# Mutations in a minibinder against a Maricaulis host-attachment protein

The target was a protein required for attachment to host cells, from Maricaulis, or possibly one domain of it.

Target sequence: MKKALIDTVTWLAAFDGGKALIWHNEGFDDQPNLKLVETLGIDNPPDRDQGEDRPGRFPDPAHGRSAVSETDFHQQAKARFVDDVVEYLNKACAEKKFDRLVVMAPARALGEARSQFSDALAECLIEDPVDVTNEPVDKIEKRLAGLLTG

Starting binder sequence: SEEDLLTKEEKKALKERFKNMFKHSIEDLEEQKKIKEENPEIEEAEEHIVPIEEAIELAEASLKEIEEEEEVSFLEKLANMYIILAAIKKYRN

Backbone model:
């Protein structure tokens, strides 16, 4: 019990359709202490890119018989962002960056994410259907402690 | 029982965890101090027991104590270290 508490590396990913905060819990299950590892956003891709968030090629408007409305485009961008977050987490899991992952995200974002969690990630994953991306870190820690000890 | 015994490696890992938590708390406190200095109209939160400068001094003293202690002596102080960390974390808001 105490050995597992000391040796287990726990990450927390809090995301919605527009941003993700990736934390390492340097503390303990009953007294978490979150240190930010990474911030991802639709307009702020992973550090690796060095501001390589270049505009890609977009569909030629001349081919659009059915118009993609601004609302539909926005929802597609959110879905792609969630896919990018899960890809980041799957990669971190494959690289053994953590032993356990807690995901806090609204039910819609979790629904999008679930089909894309790798088998390895799914085996060490705890889901919590809540959007905490705008909450203070101490509130996130309190909720995390409840999940890990409760 | 043997389930409660910590190995030398586990004691060292625990010490390193507390060291890292205090180091990062000092970084966070210094950032909050700078924000307060740049925005003097922001009032101290009621849950802050002492001025932020004293919280920094406490965190620095705690880190120094951890760095100077052997693994066994450090374990005798765990409850105090938890209490100090909890108090310091209130300044992150």
């Amino acid at each position: 019990m105490k050995k597992a508490l000391i040796d287990t590396v726990t990450w927390l990913a809090a995301f919605d359709g527009g941003k993700a905060l990736i934390w390492h819990n340097e503390g303990f299950d009953d007294q978490p202490n979150l240190k930010l590892v990474e911030t991802l956003g639709i307009d702020n891709p992973p550090d690796r890119d060095q501001g390589e968030d270049r505009p890609g090629r977009f569909p030629d408007p001349a081919h659009g018989r059915s118009a993609v409305s601004e609302t539909d485009f926005h929802q597609q961008a959110k879905a792609r962002f969630v896919d990018d977050v899960v890809e980041y987490l799957n990669k971190a899991c494959a690289e053994k960056k953590f032993d356990r992952l807690v995901v806090m995200a609204p039910a819609r974002a979790l629904g999008e994410a679930r089909s894309q969690f790798s088998d390895a990630l799914a085996e060490c994953l705890i889901e919590d259907p809540v959007d905490v991306t705008n909450e203070p870190v101490d509130k996130i820690e309190k909720r995390l402690a409840g999940l890990l000890t409760g | 029982s043997e389930e409660d015994l910590l190995t030398k490696e586990e004691k060292k890992a625990l010490k390193e965890r507390f060291k890292n938590m205090f180091k990062h708390s000092i970084e966070d406190l210094e950032e909050q101090k700078k924000i307060k200095e740049e925005n003097p109209e922001i009032e101290e939160a009621e849950e802050h027991i002492v001025p932020i400068e004293e919280a920094i001094e406490l965190a620095e003293a705690s880190l120094k104590e951890i760095e100077e202690e052997e693994e066994v002596s450090f374990l005798e102080k765990l409850a105090n270290m938890y209490i100090i960390l909890a108090a310091i974390k209130k300044y992150r808001n």

Every structure here was predicted, and every statement about binding comes from those predictions rather than from measurement.

## Helix 3 and its surroundings

Variant 1 introduced L75Q+Y82K into binder helix 3. L75 had no lasting contact with the target, while Y82 lay against target loop residues F28 and Q31. Predicted binding was much stronger, and the variant became the running best. K82 stayed against F28, formed a salt bridge with target D30 and made a backbone hydrogen bond to Q31, while Q75 remained free. The pose also shifted: binder L78 and M81 met F28, binder L14 moved from F28 to target I6, and binder R17 left target G27 and F28. The gain may have reflected this rearrangement, and neither mutation could be credited alone.

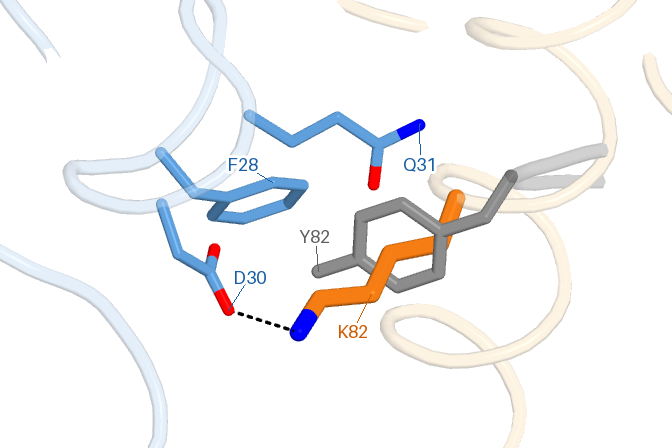
Y82K beside target F28, D30 and Q31, with the old side chain in gray, the new one in orange and target residues in blue. Each close-up shows one of several predicted models, with close polar atoms joined by dashes; the discussion ignores those that don't recur across predictions.

Variant 2 combined L6Y+R17I+K82L. Binder L6, in the N-terminal loop, no longer had a stable partner. R17, in helix 1, hydrogen-bonded to the backbone of target T8 and touched V9, and K82 engaged target F28, D30 and Q31. The variant was far inferior by the score and was dropped. The complex could not be modelled reliably, so no new contacts could be assigned. Replacing both basic side chains with hydrocarbon may have removed useful polar interactions, but the individual effects were not separated.

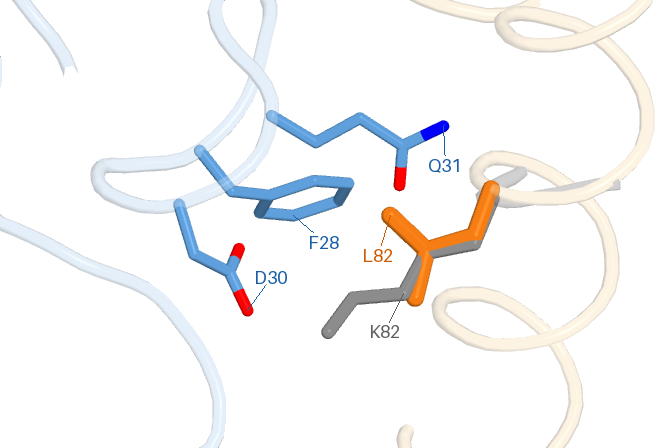
K82L near target F28, D30 and Q31, with the variant laid onto the earlier design's pose.

In variant 3, L85F+N93Q altered helix 3 and the C-terminus. Binder L85 rested against target F28, Q31 and N33, and N93 hydrogen-bonded to target D138. Predicted binding fell sharply, leaving the running best in place. F85 contacted G27, F28 and N33 but not Q31, and Q93 only grazed D138. The rigid ring may have fitted the loop less well than leucine, or the longer amide may have been poorly placed for the hydrogen bond.

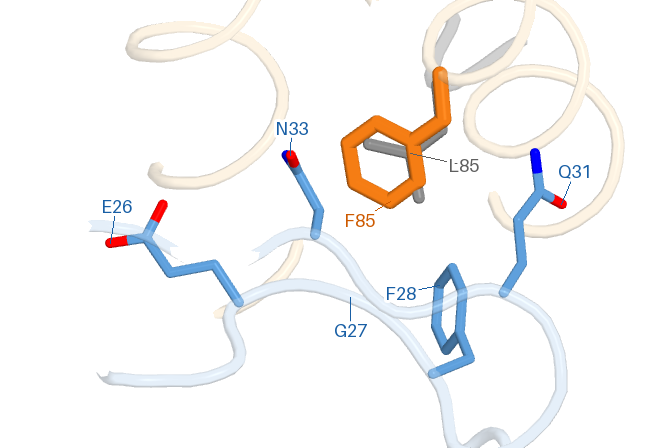
L85F among target E26, G27, F28, Q31 and N33.

## Helices 1 and 2

Variant 4 carried Q32Y+E67L, in binder helices 1 and 2 respectively. Neither original residue made persistent contact with the target. The modelled binding was much weaker, with no dependable placement of the binder, and both mutations were discarded. Interface contacts did not explain this. Exchanging polar residues for more hydrophobic ones may have disturbed the binder's own fold or favored competing poses.

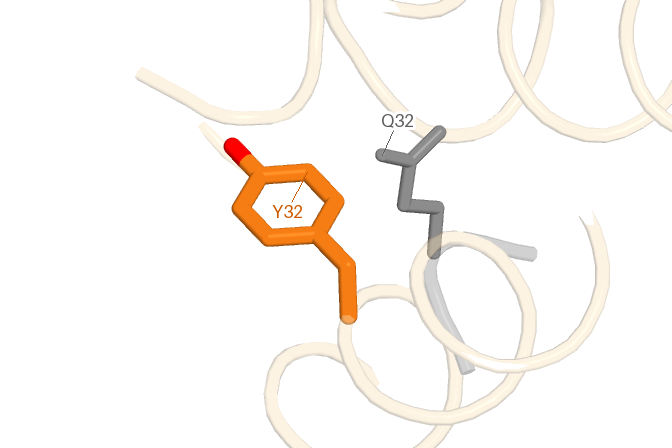
Q32Y, with no target residue close enough to be drawn.

## The N-terminal segment and the face toward target F28

Variant 5 paired E2Q+K82N. Binder E2 only brushed target A4, whereas K82 contacted target F28, D30 and Q31. Predicted binding was weaker, so the running best was retained. Q2 made a marginal contact with target M1, and N82 kept F28 but lost the bonds to D30 and Q31. Asparagine was plausibly too short to span this loop, although E2Q could also have contributed.

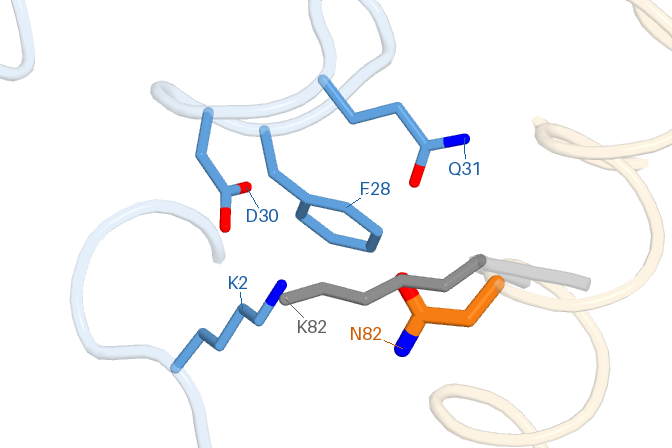
K82N with target K2, F28, D30 and Q31.

Variant 6 tested L5D+R17V. Binder L5 lay against target K2, and R17 contacted target V9 and the backbone of T8. By the score, the variant was level with the running best and was not adopted. D5 had no stable partner, and V17 settled against target L5. Elsewhere, binder E10 formed a salt bridge with target K3, A13 met target I6, and H24 met target K35. These contacts may have offset the losses. Arginine at position 17 thus appeared dispensable, which also cautioned against blaming its loss alone for variant 2.

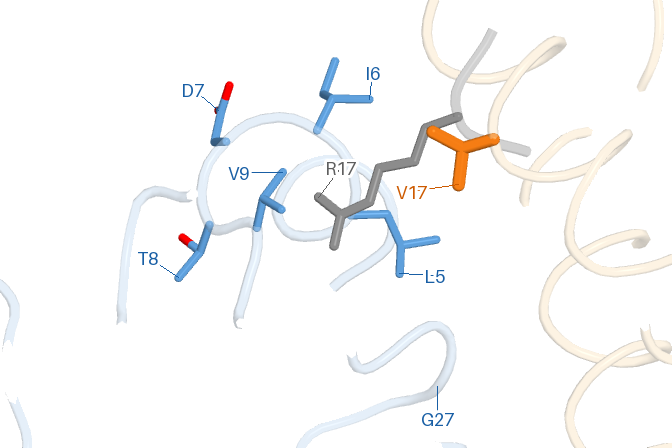
R17V near target L5, I6, D7, T8, V9 and G27.

The mutations in variant 7 were L5Q+D28F+M81W. Binder L5 touched target K2, D28 in helix 1 formed a salt bridge with target K35, and M81 in helix 3 lay against target F28. A large drop in predicted binding followed, and the variant was set aside. Its pose was too uncertain for contacts to be read. Tryptophan may have crowded F28, and phenylalanine could not replace an ion pair, but neither explanation was tested separately.

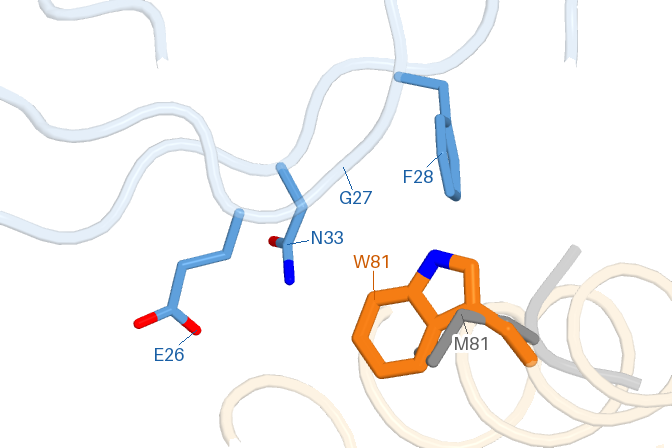
M81W near target E26, G27, F28 and N33.

Variant 8 made the changes E3D+A86E. Binder E3, in the N-terminal loop, had no regular partner, and A86 in helix 3 just reached target Q31. Predicted binding was essentially unchanged, and the running best stood. D3 remained free and E86 still only skimmed Q31, suggesting that both side chains faced mostly toward solvent, where an acid is easily accommodated.

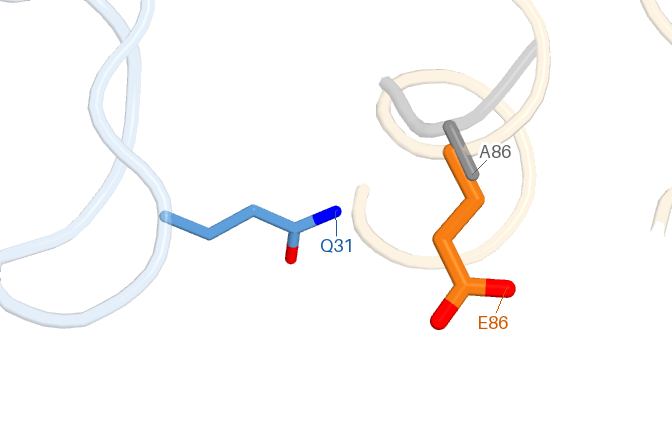
A86E beside target Q31.

## The target strand at L34 and K35, and the flanking loops

Variant 9 brought together H24F+L78K. H24, in binder helix 1, lay against target E26 and hydrogen-bonded to it, while L78 in helix 3 contacted target F28. This variant was superior by the score and became the running best. F24 spread across target E26, N33, L34 and K35. K78 stayed against F28 and added a hydrogen bond to the backbone of target A4. Binder E10 gained a salt bridge with target K2, and R17 and M21 engaged target G27, while the salt bridge from binder D28 to K35 disappeared. Broader coverage by the ring and lysine's combination of a nonpolar stem with a polar tip could each have helped.

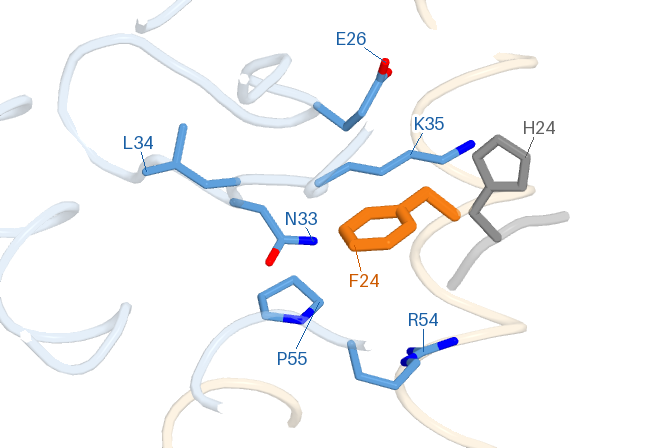
H24F with target E26, N33, L34, K35, R54 and P55.

Variant 10 contained F24Y+K82E. Binder F24 covered target E26 and N33 through K35, and K82 touched target F28, paired with D30 and hydrogen-bonded to Q31. Predicted binding stayed about the same, so neither mutation was kept. Y24 preserved the ring's contacts and added a hydrogen bond to the L34 backbone. E82 lost the salt bridge but retained F28 and the backbone bond to Q31. Binder E2 and L85 also gained contacts with target L5 and G27, respectively. Unless these gains masked a cost, positive charge at position 82 was not essential.

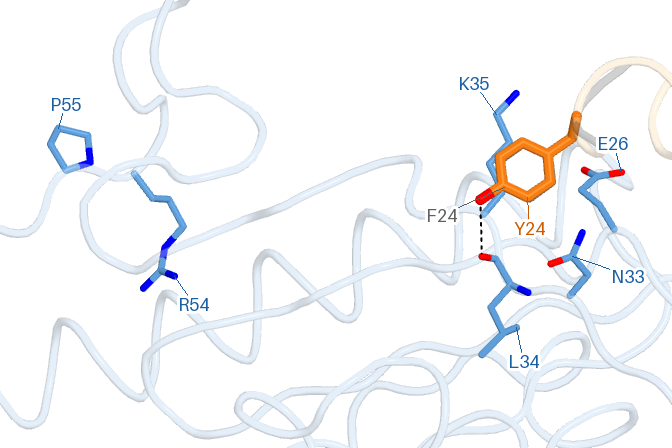
F24Y with target E26, N33, L34, K35, R54 and P55.

## The edges of the interface and the binder's loops

Variant 11 comprised E2Q+L5D+I88M. Binder E2, L5 and I88 made only glancing contacts, with target L5, K2 and N33 respectively. The score showed no real difference, and the running best was unchanged. Q2 lay against target M1, while D5 and M88 remained marginal. Nearby contacts were reshuffled, with binder R17 trading the backbone of target G27 for that of D7. These peripheral positions appeared to contribute little, which made K82N the likelier cause of the loss in variant 5.

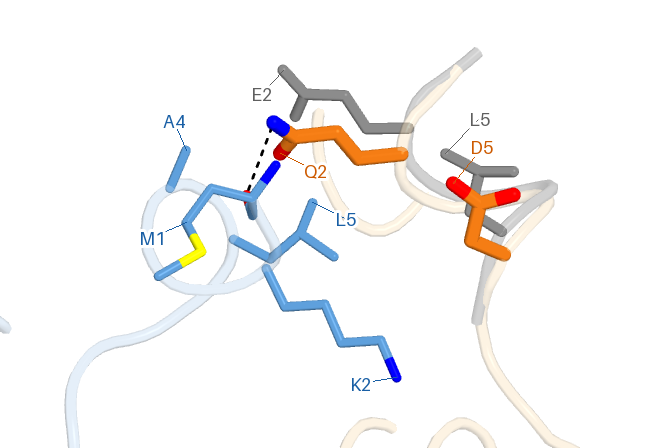
E2Q and L5D near target M1, K2, A4 and L5.

Variant 12 had the single mutation E44G, at a binder loop position with no sustained target contact. Predicted binding was stronger, and G44 was carried into the running best. Glycine made no contact either, so the interface offered no explanation. Its greater backbone freedom may have eased the loop's geometry.

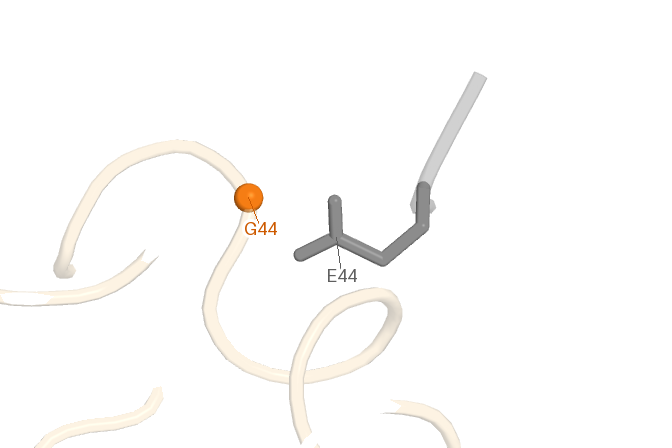
E44G, with the old binder laid onto the new pose and no target residue close enough to be drawn.

## The target loop from F28 to N33

Variant 13 introduced F22L+D28Q+K82Y. In binder helix 1, F22 had no regular target partner and D28 only just reached target N33. K82 contacted target F28, D30 and Q31. The combination proved superior by the score and replaced the running best. L22 remained off the interface, and Q28 hydrogen-bonded to N33. Y82 lay across F28, D30 and Q31 and hydrogen-bonded to D30, a bond it had lacked in the starting design. The longer amide at 28 and the ring at 82 plausibly suited this loop, though neither was isolated. The return of tyrosine suggested that the gain in variant 1 had depended on L75Q or the altered pose more than on lysine itself.

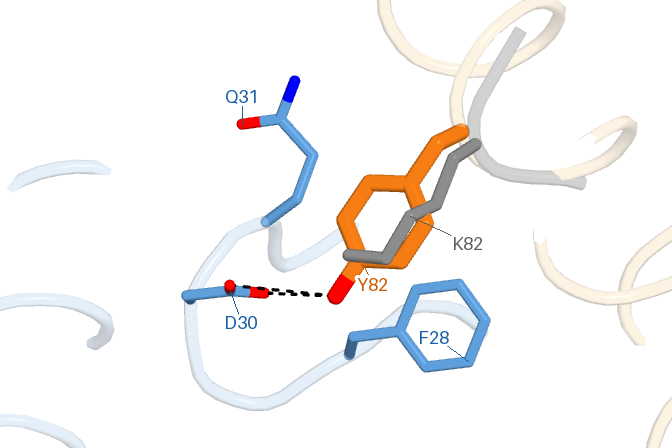
K82Y beside target F28, D30 and Q31.

## The target's N-terminal segment

Variant 14 examined L5K+E10Q. Binder L5 grazed target M1, and E10 in helix 1 lay against target K2. Predicted binding was comparable to that of the running best, which was kept. Neither K5 nor Q10 held a target contact, while binder K89 gained a hydrogen bond to the backbone of target P32 and a salt bridge with E141. The lost contacts were probably minor or were compensated.

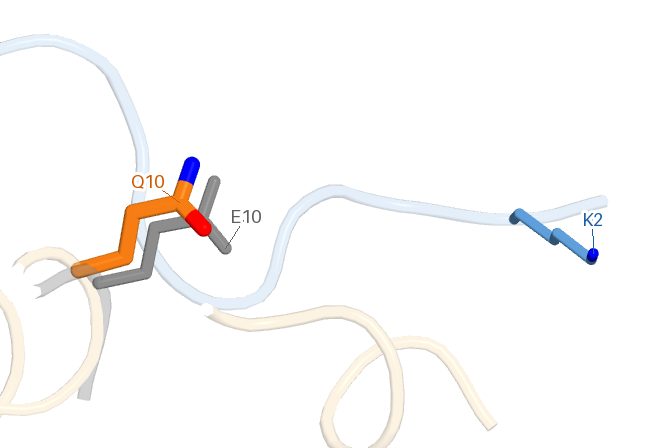
E10Q near target K2.

Variant 15 carried E2R+L14E. Binder E2 lightly touched target M1, A4 and L5, and L14 in helix 1 rested against target L5 and I6. The score again showed little change, and the variant was not taken forward. R2 skimmed A4, and E14 kept I6 but sat near the like charge of target D7. Binder Q75 and K78 lost their contacts with target L5 and A4, whereas R17 and F74 engaged target I6 and K89 bonded to the P32 backbone. This region seemed able to trade one set of contacts for another.

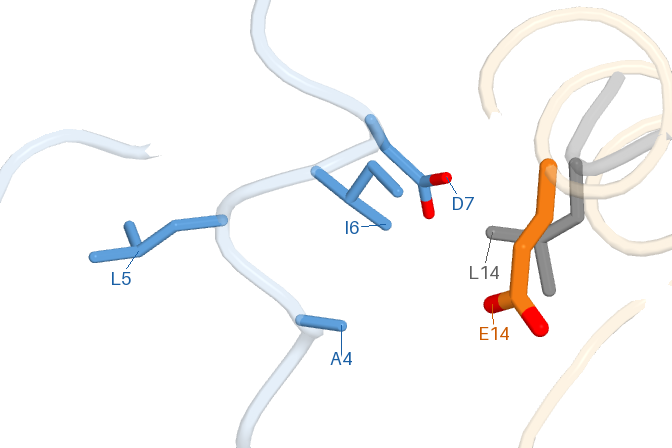
L14E with target A4, L5, I6 and D7.

## The final design and the target's preferences

The best design overall was variant 13, which differed from the start by F22L+H24F+D28Q+E44G+L75Q+L78K. Its interface was modelled with confidence, and its predicted binding was much stronger than that of the starting design.

Final binder sequence: SEEDLLTKEEKKALKERFKNMLKFSIEQLEEQKKIKEENPEIEGAEEHIVPIEEAIELAEASLKEIEEEEEVSFQEKKANMYIILAAIKKYRN

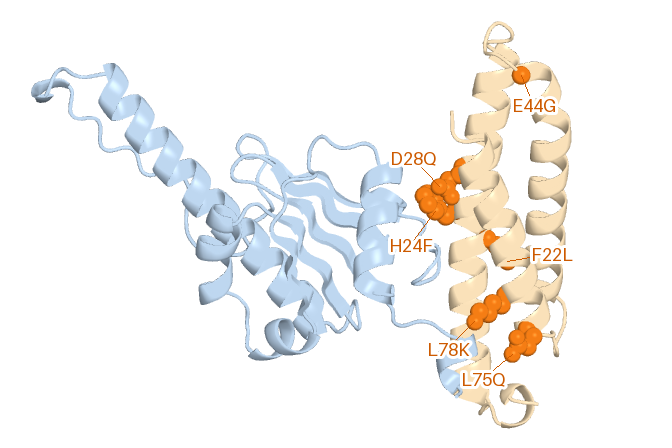
The final complex, with the target in pale blue, the binder in pale orange and side chains that differ from the start as orange spheres.

The predictions favored a binder that surrounded target F28 with flexible nonpolar groups, supplied by M21, M81, L85 and the stem of K78, whose tip could reach the backbone of target A4. At binder position 82 they favored a long side chain with a polar end. Tyrosine, lysine and glutamate were all accommodated, whereas asparagine and leucine appeared only in variants with weaker predicted binding. Phenylalanine or tyrosine at 24 suited the surface formed by target E26 and N33 through K35, glutamine at 28 offered a hydrogen bond to N33, and glycine was preferred at loop position 44.

Around this center, binder L14 met target L5 and I6, R17 bonded to target N25, E26 and G27, and R92 paired with target E141. Positions 2, 5, 10, 14 and 17 tolerated substitution in at least some combinations, and 92 was not varied. The predictions argued against large aromatic residues at 81 or 85 and against hydrophobic replacements at 28, 32 or 67, although each of these was tested only alongside other mutations.